# A nanobody at the surface of SecB

The target was the protein-export chaperone SecB from Leuconostoc.

Target sequence: MAVINFNNYSITKANYNEVDSFVKPQDNEIHIQSKFDFKIIDNDSESKTVVLWFNVEDSDNLPFRINVEISGEFKYDKGQDHNDSGFDGFRANALAILYPYLRNVVSQLTLLSNKFPSFILPTVNMYAVVQKHDEAVGLIKEE

Starting nanobody, numbered sequentially: QVQLQESGGGLVQAGGSLRLSCAASGNTFSFGAMGWYRQAPGKEREFVAAIFGFGDTNYADSVKGRFTISRDNAKNTVYLQMNSLKPEDTAVYYCASGGRDYWGQGTQVTVSS

Predicted structure:
Amino acid sequence: MAVINFNNYSITKANYNEVDSFVKPQDNEIHIQSKFDFKIIDNDSESKTVVLWFNVEDSDNLPFRINVEISGEFKYDKGQDHNDSGFDGFRANALAILYPYLRNVVSQLTLLSNKFPSFILPTVNMYAVVQKHDEAVGLIKEE
Amino acid sequence: QVQLQESGGGLVQAGGSLRLSCAASGNTFSFGAMGWYRQAPGKEREFVAAIFGFGDTNYADSVKGRFTISRDNAKNTVYLQMNSLKPEDTAVYYCASGGRDYWGQGTQVTVSS
């Protein structure tokens, strides 16, 4: 029995829009600024929803805009949590389970245009992401 | 890769207001939190405010109710509206992105009494 169990995911937002003013650069270098974030929704003591958000930010000569939100449903088994870490102790694991689906959705959205190569998200260290999140909310500096 | 440019700093009298801006550019994939930190002479850099990809915000206790962080996603710009400024708010203000992976050059805010 695992401490967290992934049930399924759903796509809650999937947007792709071309930018009409885009001009194909001569050197074929297209610069994309993109960001992602996550949040955790405590439905109850066992049921947790992990939400991943992804956005292509506006920039000079942007070819397209993308916005994706996906939700993953997880069950937390306190009886298997022998270190009493809580679901928060398994956030990186939950993100690592959900992230490949985000990568797939982003890839498919760009493929549907038939104008640009598939935009494939890179590998991410989710433990580092959780640490950066906690630093930004002040959790590492005590209450 | 990420280039952050702060603007809007300056000299202001106590009780006054300033609005700082931070524009990001470059080719990146990063954690979506952006924030403001500040450093007074001889002191450690301290957290001021953060805004997340979902729009959630967090503030240091010393600035709650006086400062407001916001984001214009269409312009890839984050703002810090600073009201009711005090001499102790005097510092160099830094924009940070990716949770603290990237920093701007800083903009000086000086609050005179």
């Amino acid at each position: 029995m695992a401490v967290i169990n992934f049930n399924n995911y759903s796509i809650t937002k999937a947007n792709y829009n071309e930018v009409d003013s885009f001009v194909k650069p001569q050197d074929n270098e297209i610069h994309i600024q993109s960001k992602f974030d996550f949040k955790i929704i405590d439905n109850d003591s066992e049921s947790k929803t992990v939400v991943l958000w992804f956005n292509v930010e506006d920039s000079d000569n942007l070819p397209f805009r993308i916005n994706v939100e996906i939700s993953g449903e997880f069950k937390y088994d306190k009886g298997q949590d022998h270190n009493d870490s809580g679901f928060d102790g398994f956030r990186a694991n939950a993100l690592a389970i959900l992230y490949p689906y985000l990568r797939n959705v982003v890839s498919q959205l760009t493929l549907l245009s038939n104008k640009f190569p598939s935009f494939i998200l890179p590998t991410v260290n989710m433990y580092a992401v959780v640490q950066k999140h906690d630093e930004a909310v002040g959790l590492i500096k005590e209450e | 890769q990420v280039q952050l440019q702060e603007s809007g700093g300056g000299l202001v009298q106590a009780g006054g207001s300033l609005r700082l801006s931070c524009a990001a550019s470059g080719n990146t994939f990063s954690f979506g939190a952006m924030g403001w930190y500040r450093q007074a002479p001889g002191k450690e850099r301290e957290f001021v405010a953060a805004i997340f990809g979902f729009g959630d915000t967090n503030y240091a206790d010393s600035v709650k109710g006086r400062f407001t962080i916001s984001r214009d996603n269409a312009k890839n710009t984050v703002y810090l509206q600073m009201n009711s400024l005090k001499p102790e708010d005097t510092a160099v203000y830094y924009c940070a992105s990716g949770g603290r992976d990237y920093w701007g050059q800083g903009t000086q805010v000086t609050v005179s009494s």

None of these binders was made or assayed; all structures and binding effects are predictions.

## CDR1 and the target's strand

The first candidate was S30I+G98D. The binder's Ser30 had paired backbone to backbone with target Ser34 and Phe36, while its Gly98 grazed target Lys132. It scored far below the starting design. No reliable pose emerged, so neither swap could be singled out.

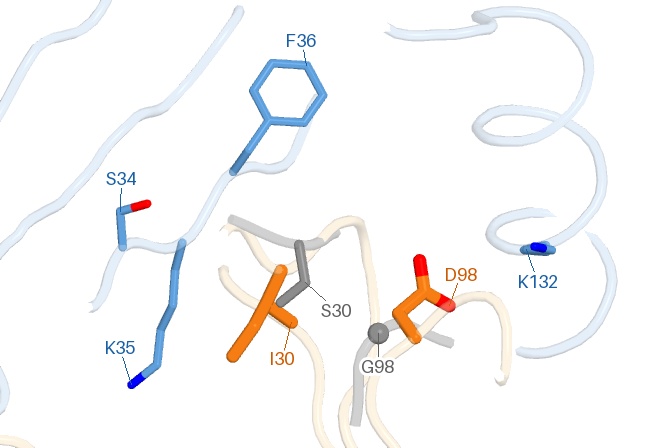
S30I+G98D near target Ser34, Phe36 and Lys132, with old side chains gray, new ones orange and target residues blue. Here and below, any dashes link polar atoms that lie close in one sampled model; only those that persist from model to model count as bonds in the text.

In G26R+F29Y, the binder gave up Gly26, whose backbone hydrogen-bonded to target Gln33, and Phe29, which lay against target Phe36, Phe54, Tyr99, Pro122 and Val124. Computed binding fell sharply, and the pose became uncertain. That largely nonpolar pocket may have had no place for a hydroxyl.

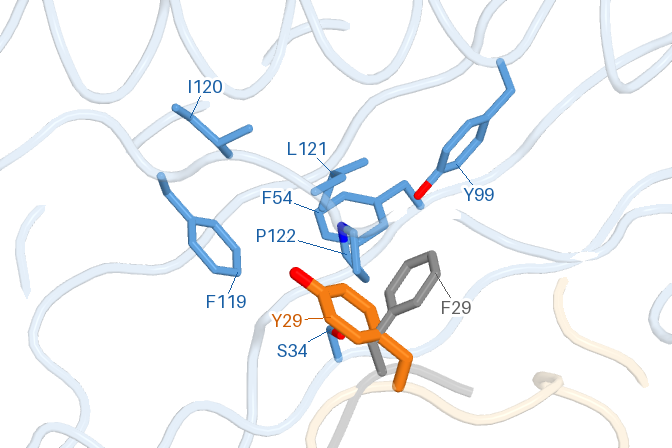
F29Y with target Phe54, Tyr99 and Pro122.

T28D+S30T changed two binder residues that paired with the target's backbone, Thr28 at Ile32 and Ser34, and Ser30 at Ser34 and Phe36. The candidate outperformed the start in silico and became the running best. Thr30 kept both pairings, while Asp28 held only Ser34. The contacts did not explain the gain, though threonine's preference for extended strands may have helped.

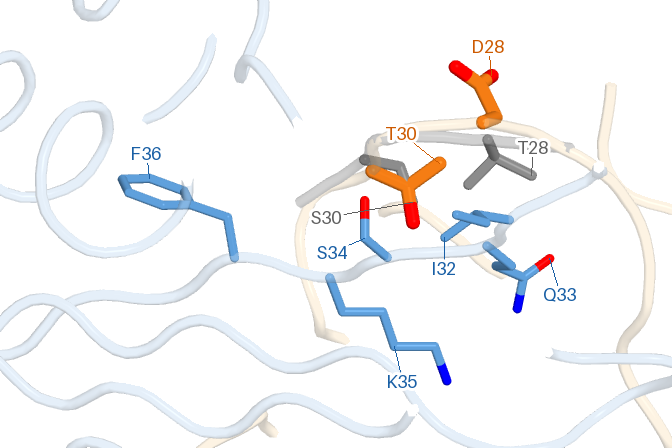
T28D+S30T along target Ile32 to Phe36.

Next, F29I+R100K replaced the binder's pocket-filling Phe29 and its Arg100, which only brushed target Glu135. It scored far below the running best, with no dependable pose. Lysine preserved the charge, so the lost ring seemed the likelier cause.

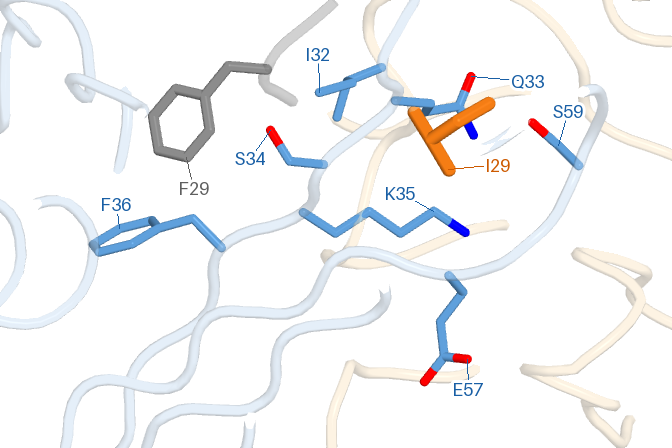
F29I, laid onto the earlier pose, near target Ser34 and Phe36.

## The three loops, between strands and helix

G32N+F52L+G53L altered binder residues that had paired with target Phe36 (Gly32), leaned on Ala136 and Val137 (Phe52), and hydrogen-bonded to Asp37 (Gly53). Computed binding dropped steeply, and the complex could not be modelled with confidence. Both glycines had bonded through their backbones, and side chains may have obstructed so close an approach.

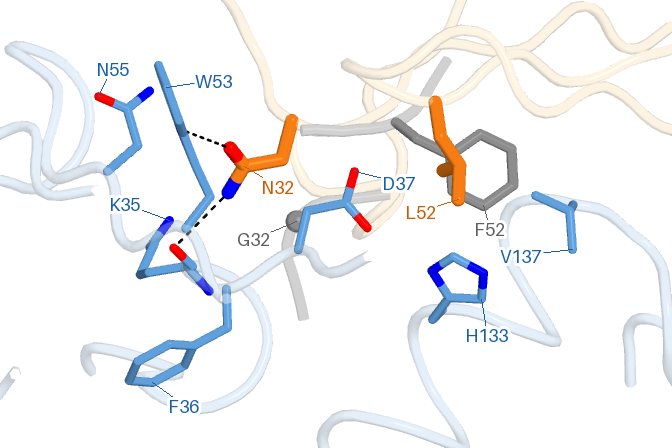
F52L and G32N near target Phe36, Asp37 and Val137.

F29S+F31G removed two binder rings, Phe29 from its pocket and Phe31 from target Asp37, Lys132 and His133. This candidate underperformed badly in silico and had no convincing pose. Serine and glycine probably buried too little surface to anchor the loop.

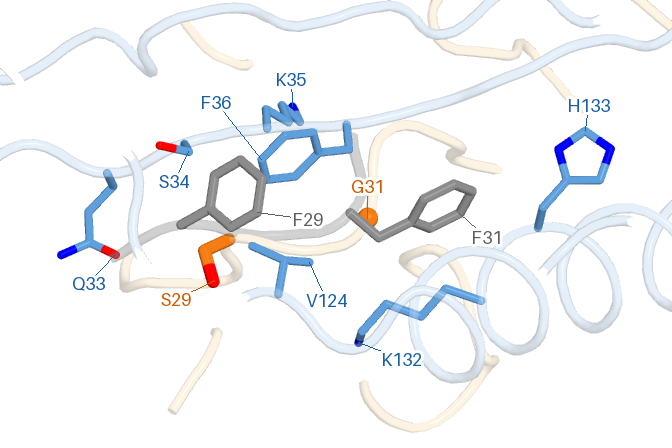
F29S+F31G with target Phe36, Val124, Lys132 and His133.

In CDR3, G98Y+D101Q changed two binder neighbors of target Lys132: Gly98, which skimmed it, and Asp101, its salt-bridge partner. The pair scored far below the running best. Its pose was unresolved, but leaving that lysine without an acidic partner was a plausible cost.

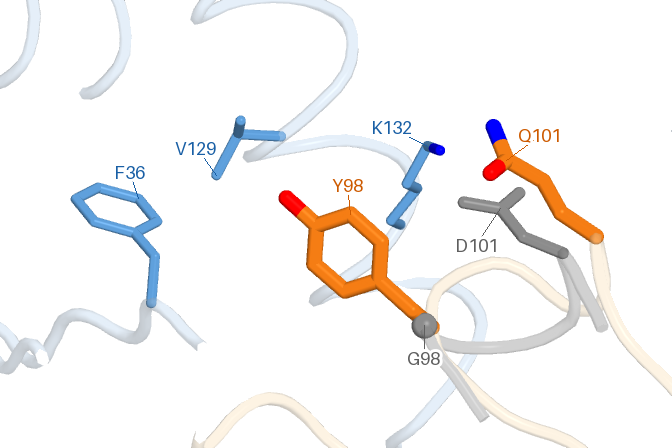
G98Y+D101Q, laid onto the earlier pose, beside target Val129 and Lys132.

F29T+F54L combined a swap at the binder's Phe29 with one at its Phe54, which rested on target Asp37, Phe38, Lys39, Val51 and Trp53. Computed binding went down a long way. In a shifted pose, Leu54 kept most of those neighbors, but Thr29 only touched target Phe36 and hydrogen-bonded to Ser34. The emptied pocket probably mattered more.

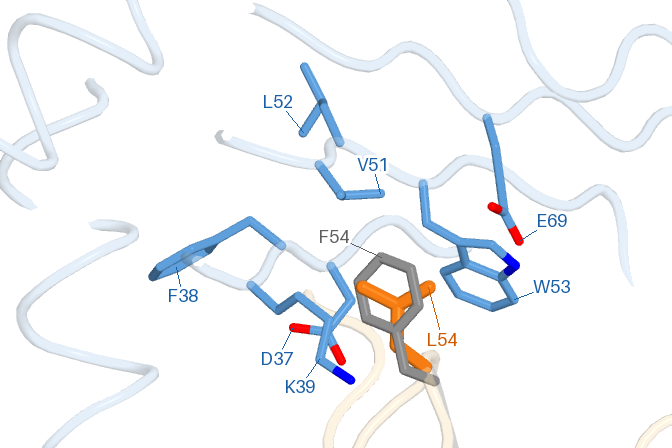
F54L against target Phe38, Lys39, Val51 and Trp53.

G53Y+F54L altered the binder's Phe54 together with Gly53, whose backbone bonded to target Asp37. The candidate underperformed heavily in silico, yielding no trustworthy pose. Tyrosine, like leucine earlier, may have been too large for position 53.

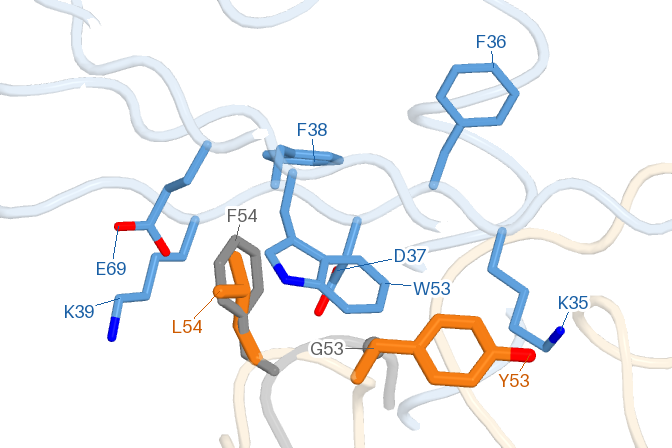
G53Y+F54L near target Asp37, Phe38 and Trp53.

F31Y+G32N+D101K involved the binder's Phe31, next to target Lys132 and His133; Gly32, paired with target Phe36; and Asp101, bridged to target Lys132. Computed binding went down markedly, with no settled pose. Lysine facing lysine could have been repulsive, although either CDR1 swap might also have hurt.

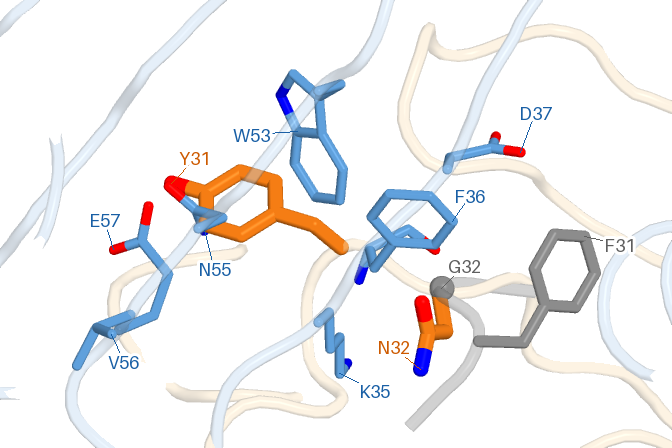
F31Y and G32N, laid onto the earlier pose, near target Lys35, Phe36 and Asp37.

Before N27I+M34Y+F54K, the binder's Asn27 had touched target His31 and bonded to the Ile32 backbone, its Met34 had grazed target Lys35, and its Phe54 had adjoined target Lys39 and Trp53. The candidate scored far below the running best and could not be placed reliably. Isoleucine lacks asparagine's bonding amide, and the added positive charge may have repelled target Lys39.

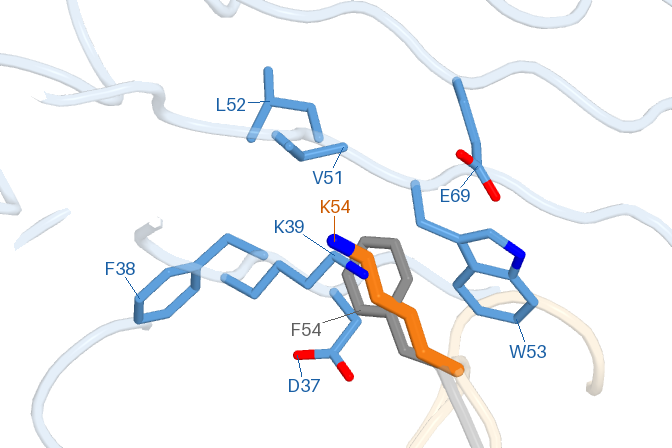
F54K, laid onto the earlier pose, with target Asp37, Lys39 and Trp53.

G32Y+N58S exchanged the binder's Gly32, paired with target Phe36, and Asn58, which bonded to the backbone of target Val137. In silico it underperformed by a wide margin, and its pose was doubtful. Position 32 again appeared short of room, though serine might also have failed to reach the helix.

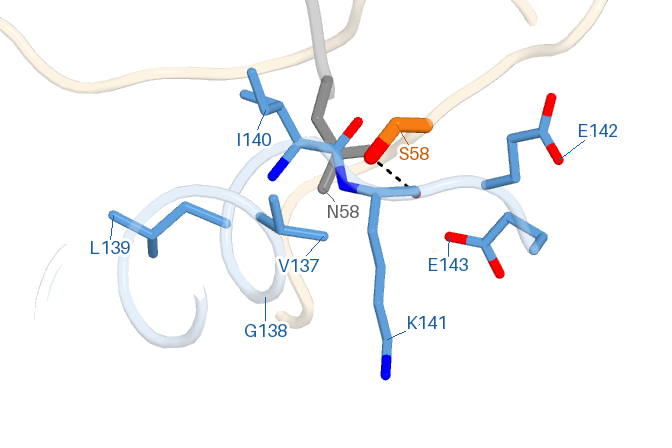
N58S near target Val137 and Gly138.

## The pocket and the charged rim

D28T+F29V+M34D changed the binder's Asp28, paired with target Ser34; Phe29, in the pocket; and Met34, at the edge of target Lys35. It scored below the running best. Thr28 regained its original bonds and Asp34 formed a salt bridge with target Lys35, which lost its hydrogen bond to binder Asn76. Val29 reached only target Phe36 and Pro122, a loss that probably outweighed the new bonds.

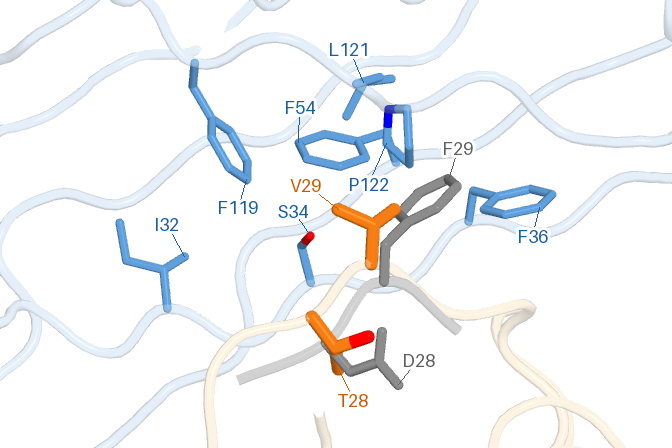
F29V and D28T with target Ser34, Phe36 and Pro122.

F29L+F54Y revisited the binder's Phe29 in the pocket and Phe54 on the target strands around Trp53. Computed binding went down. Leu29 missed target Phe54 and Val124, Tyr54 missed target Phe38 and Val51, and binder Asn27 lost its hydrogen bond. New framework contacts around target Glu135 to Gly138 apparently did not compensate.

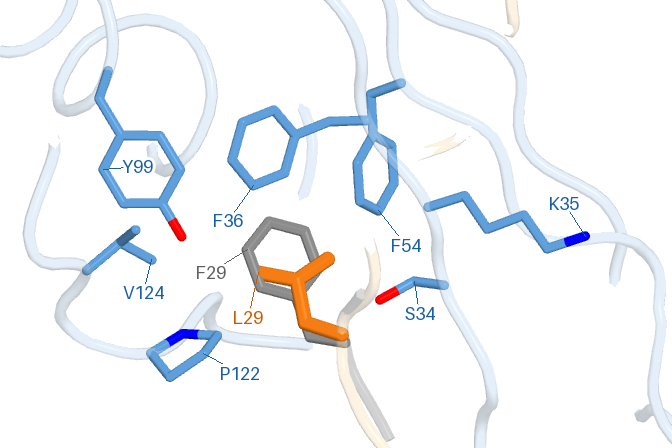
F29L among target Phe36, Phe54, Pro122 and Val124.

F54M+G98D replaced the same binder Phe54, along with Gly98, still just within reach of target Lys132. This candidate scored above the running best and took its place. Met54 kept all the ring's neighbors and added a backbone hydrogen bond to target Asp37. Asp98 formed a salt bridge with target Lys132, and binder Asp56 gained one with target Lys39. Flexible packing and charge pairing may both have helped, which cast suspicion on Ile30 in the first candidate.

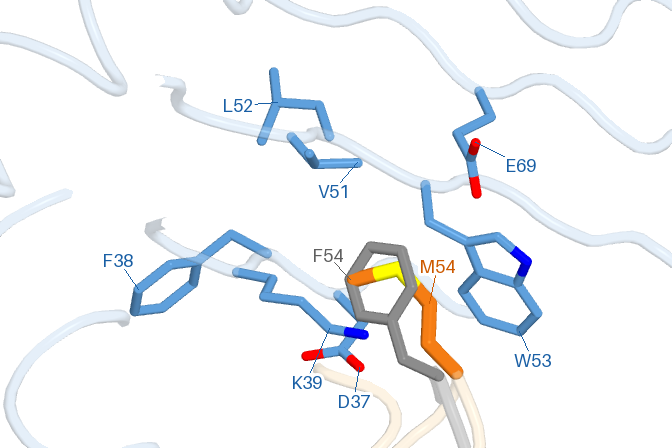
F54M against target Asp37, Phe38, Lys39 and Trp53.

On that background came M34E+F52L+D101Q. The binder's Met34 had no lasting contact, its Phe52 lay on target His133, Ala136 and Val137, and its Asp101 still bridged to target Lys132. Computed binding went up, and all three swaps entered the running best. Glu34 formed a salt bridge with target Lys35, a plausible source of the gain, although binder Asp56 lost its own. Leu52 touched only target Val137, and Gln101 let go of the target, perhaps affordably now that Asp98 served Lys132.

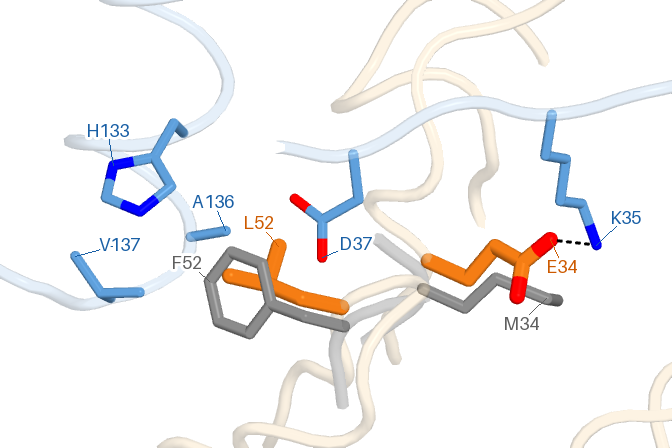
F52L and M34E with target Lys35, Ala136 and Val137.

D28F+F31L+R100N altered the binder's Asp28, paired with target Ile32 and Ser34; Phe31, lodged between target Phe36 to Phe38 and the helix; and Arg100, now salt-bridged to target Glu135. It underperformed the running best in silico. Phe28 added packing along the strand, but Leu31 lost target Phe38 and Val129, and Asn100 made only a hydrogen bond to target Glu135. The smaller anchor and the missing charge were both possible causes.

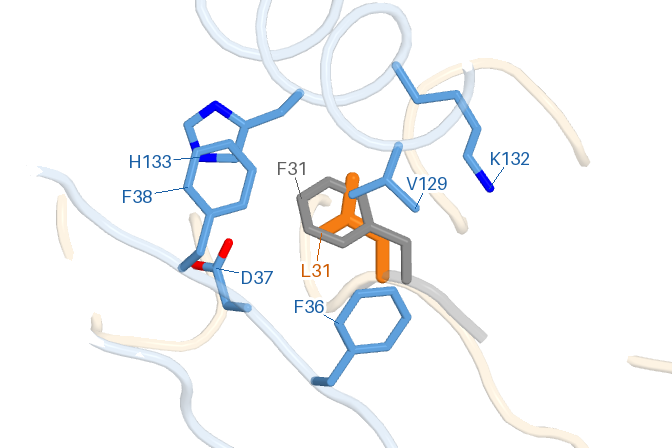
F31L among target Phe36, Phe38, Val129 and His133.

## What SecB asked of a binder

The best design overall carried T28D+S30T+M34E+F52L+F54M+G98D+D101Q. It scored far above the start, with a confidently predicted interface.

Final nanobody: QVQLQESGGGLVQAGGSLRLSCAASGNDFTFGAEGWYRQAPGKEREFVAAILGMGDTNYADSVKGRFTISRDNAKNTVYLQMNSLKPEDTAVYYCASDGRQYWGQGTQVTVSS

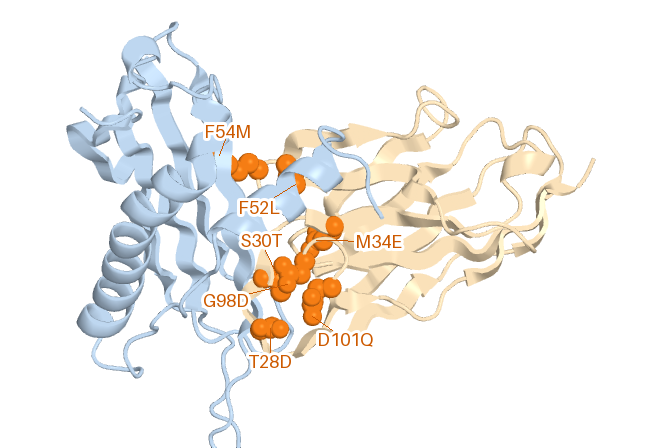
The whole final complex, target pale blue and binder pale orange, with side chains that differ from the start as orange spheres.

The predictions favored a CDR1 that paired like an extra strand with target Ile32, Ser34 and Phe36, using Asp28, Thr30 and Gly32. Two binder phenylalanines anchored it: Phe29 in the pocket around target Phe36, Phe54 and Pro122, and Phe31 between strand and helix. In CDR2, they favored Gly53 beside target Asp37 and a flexible, nonpolar Met54 against target Trp53, while leucine sufficed at position 52. Complementary charges completed the modelled interface, with binder Glu34, Asp98 and Arg100 meeting target Lys35, Lys132 and Glu135.

Because swaps always came in groups, no single one was proven decisive. Still, the predictions argued against replacing Phe29 or Phe31, enlarging Gly32 or Gly53, setting positive charges beside the target's lysines, or leaving its Lys132 without an acidic partner.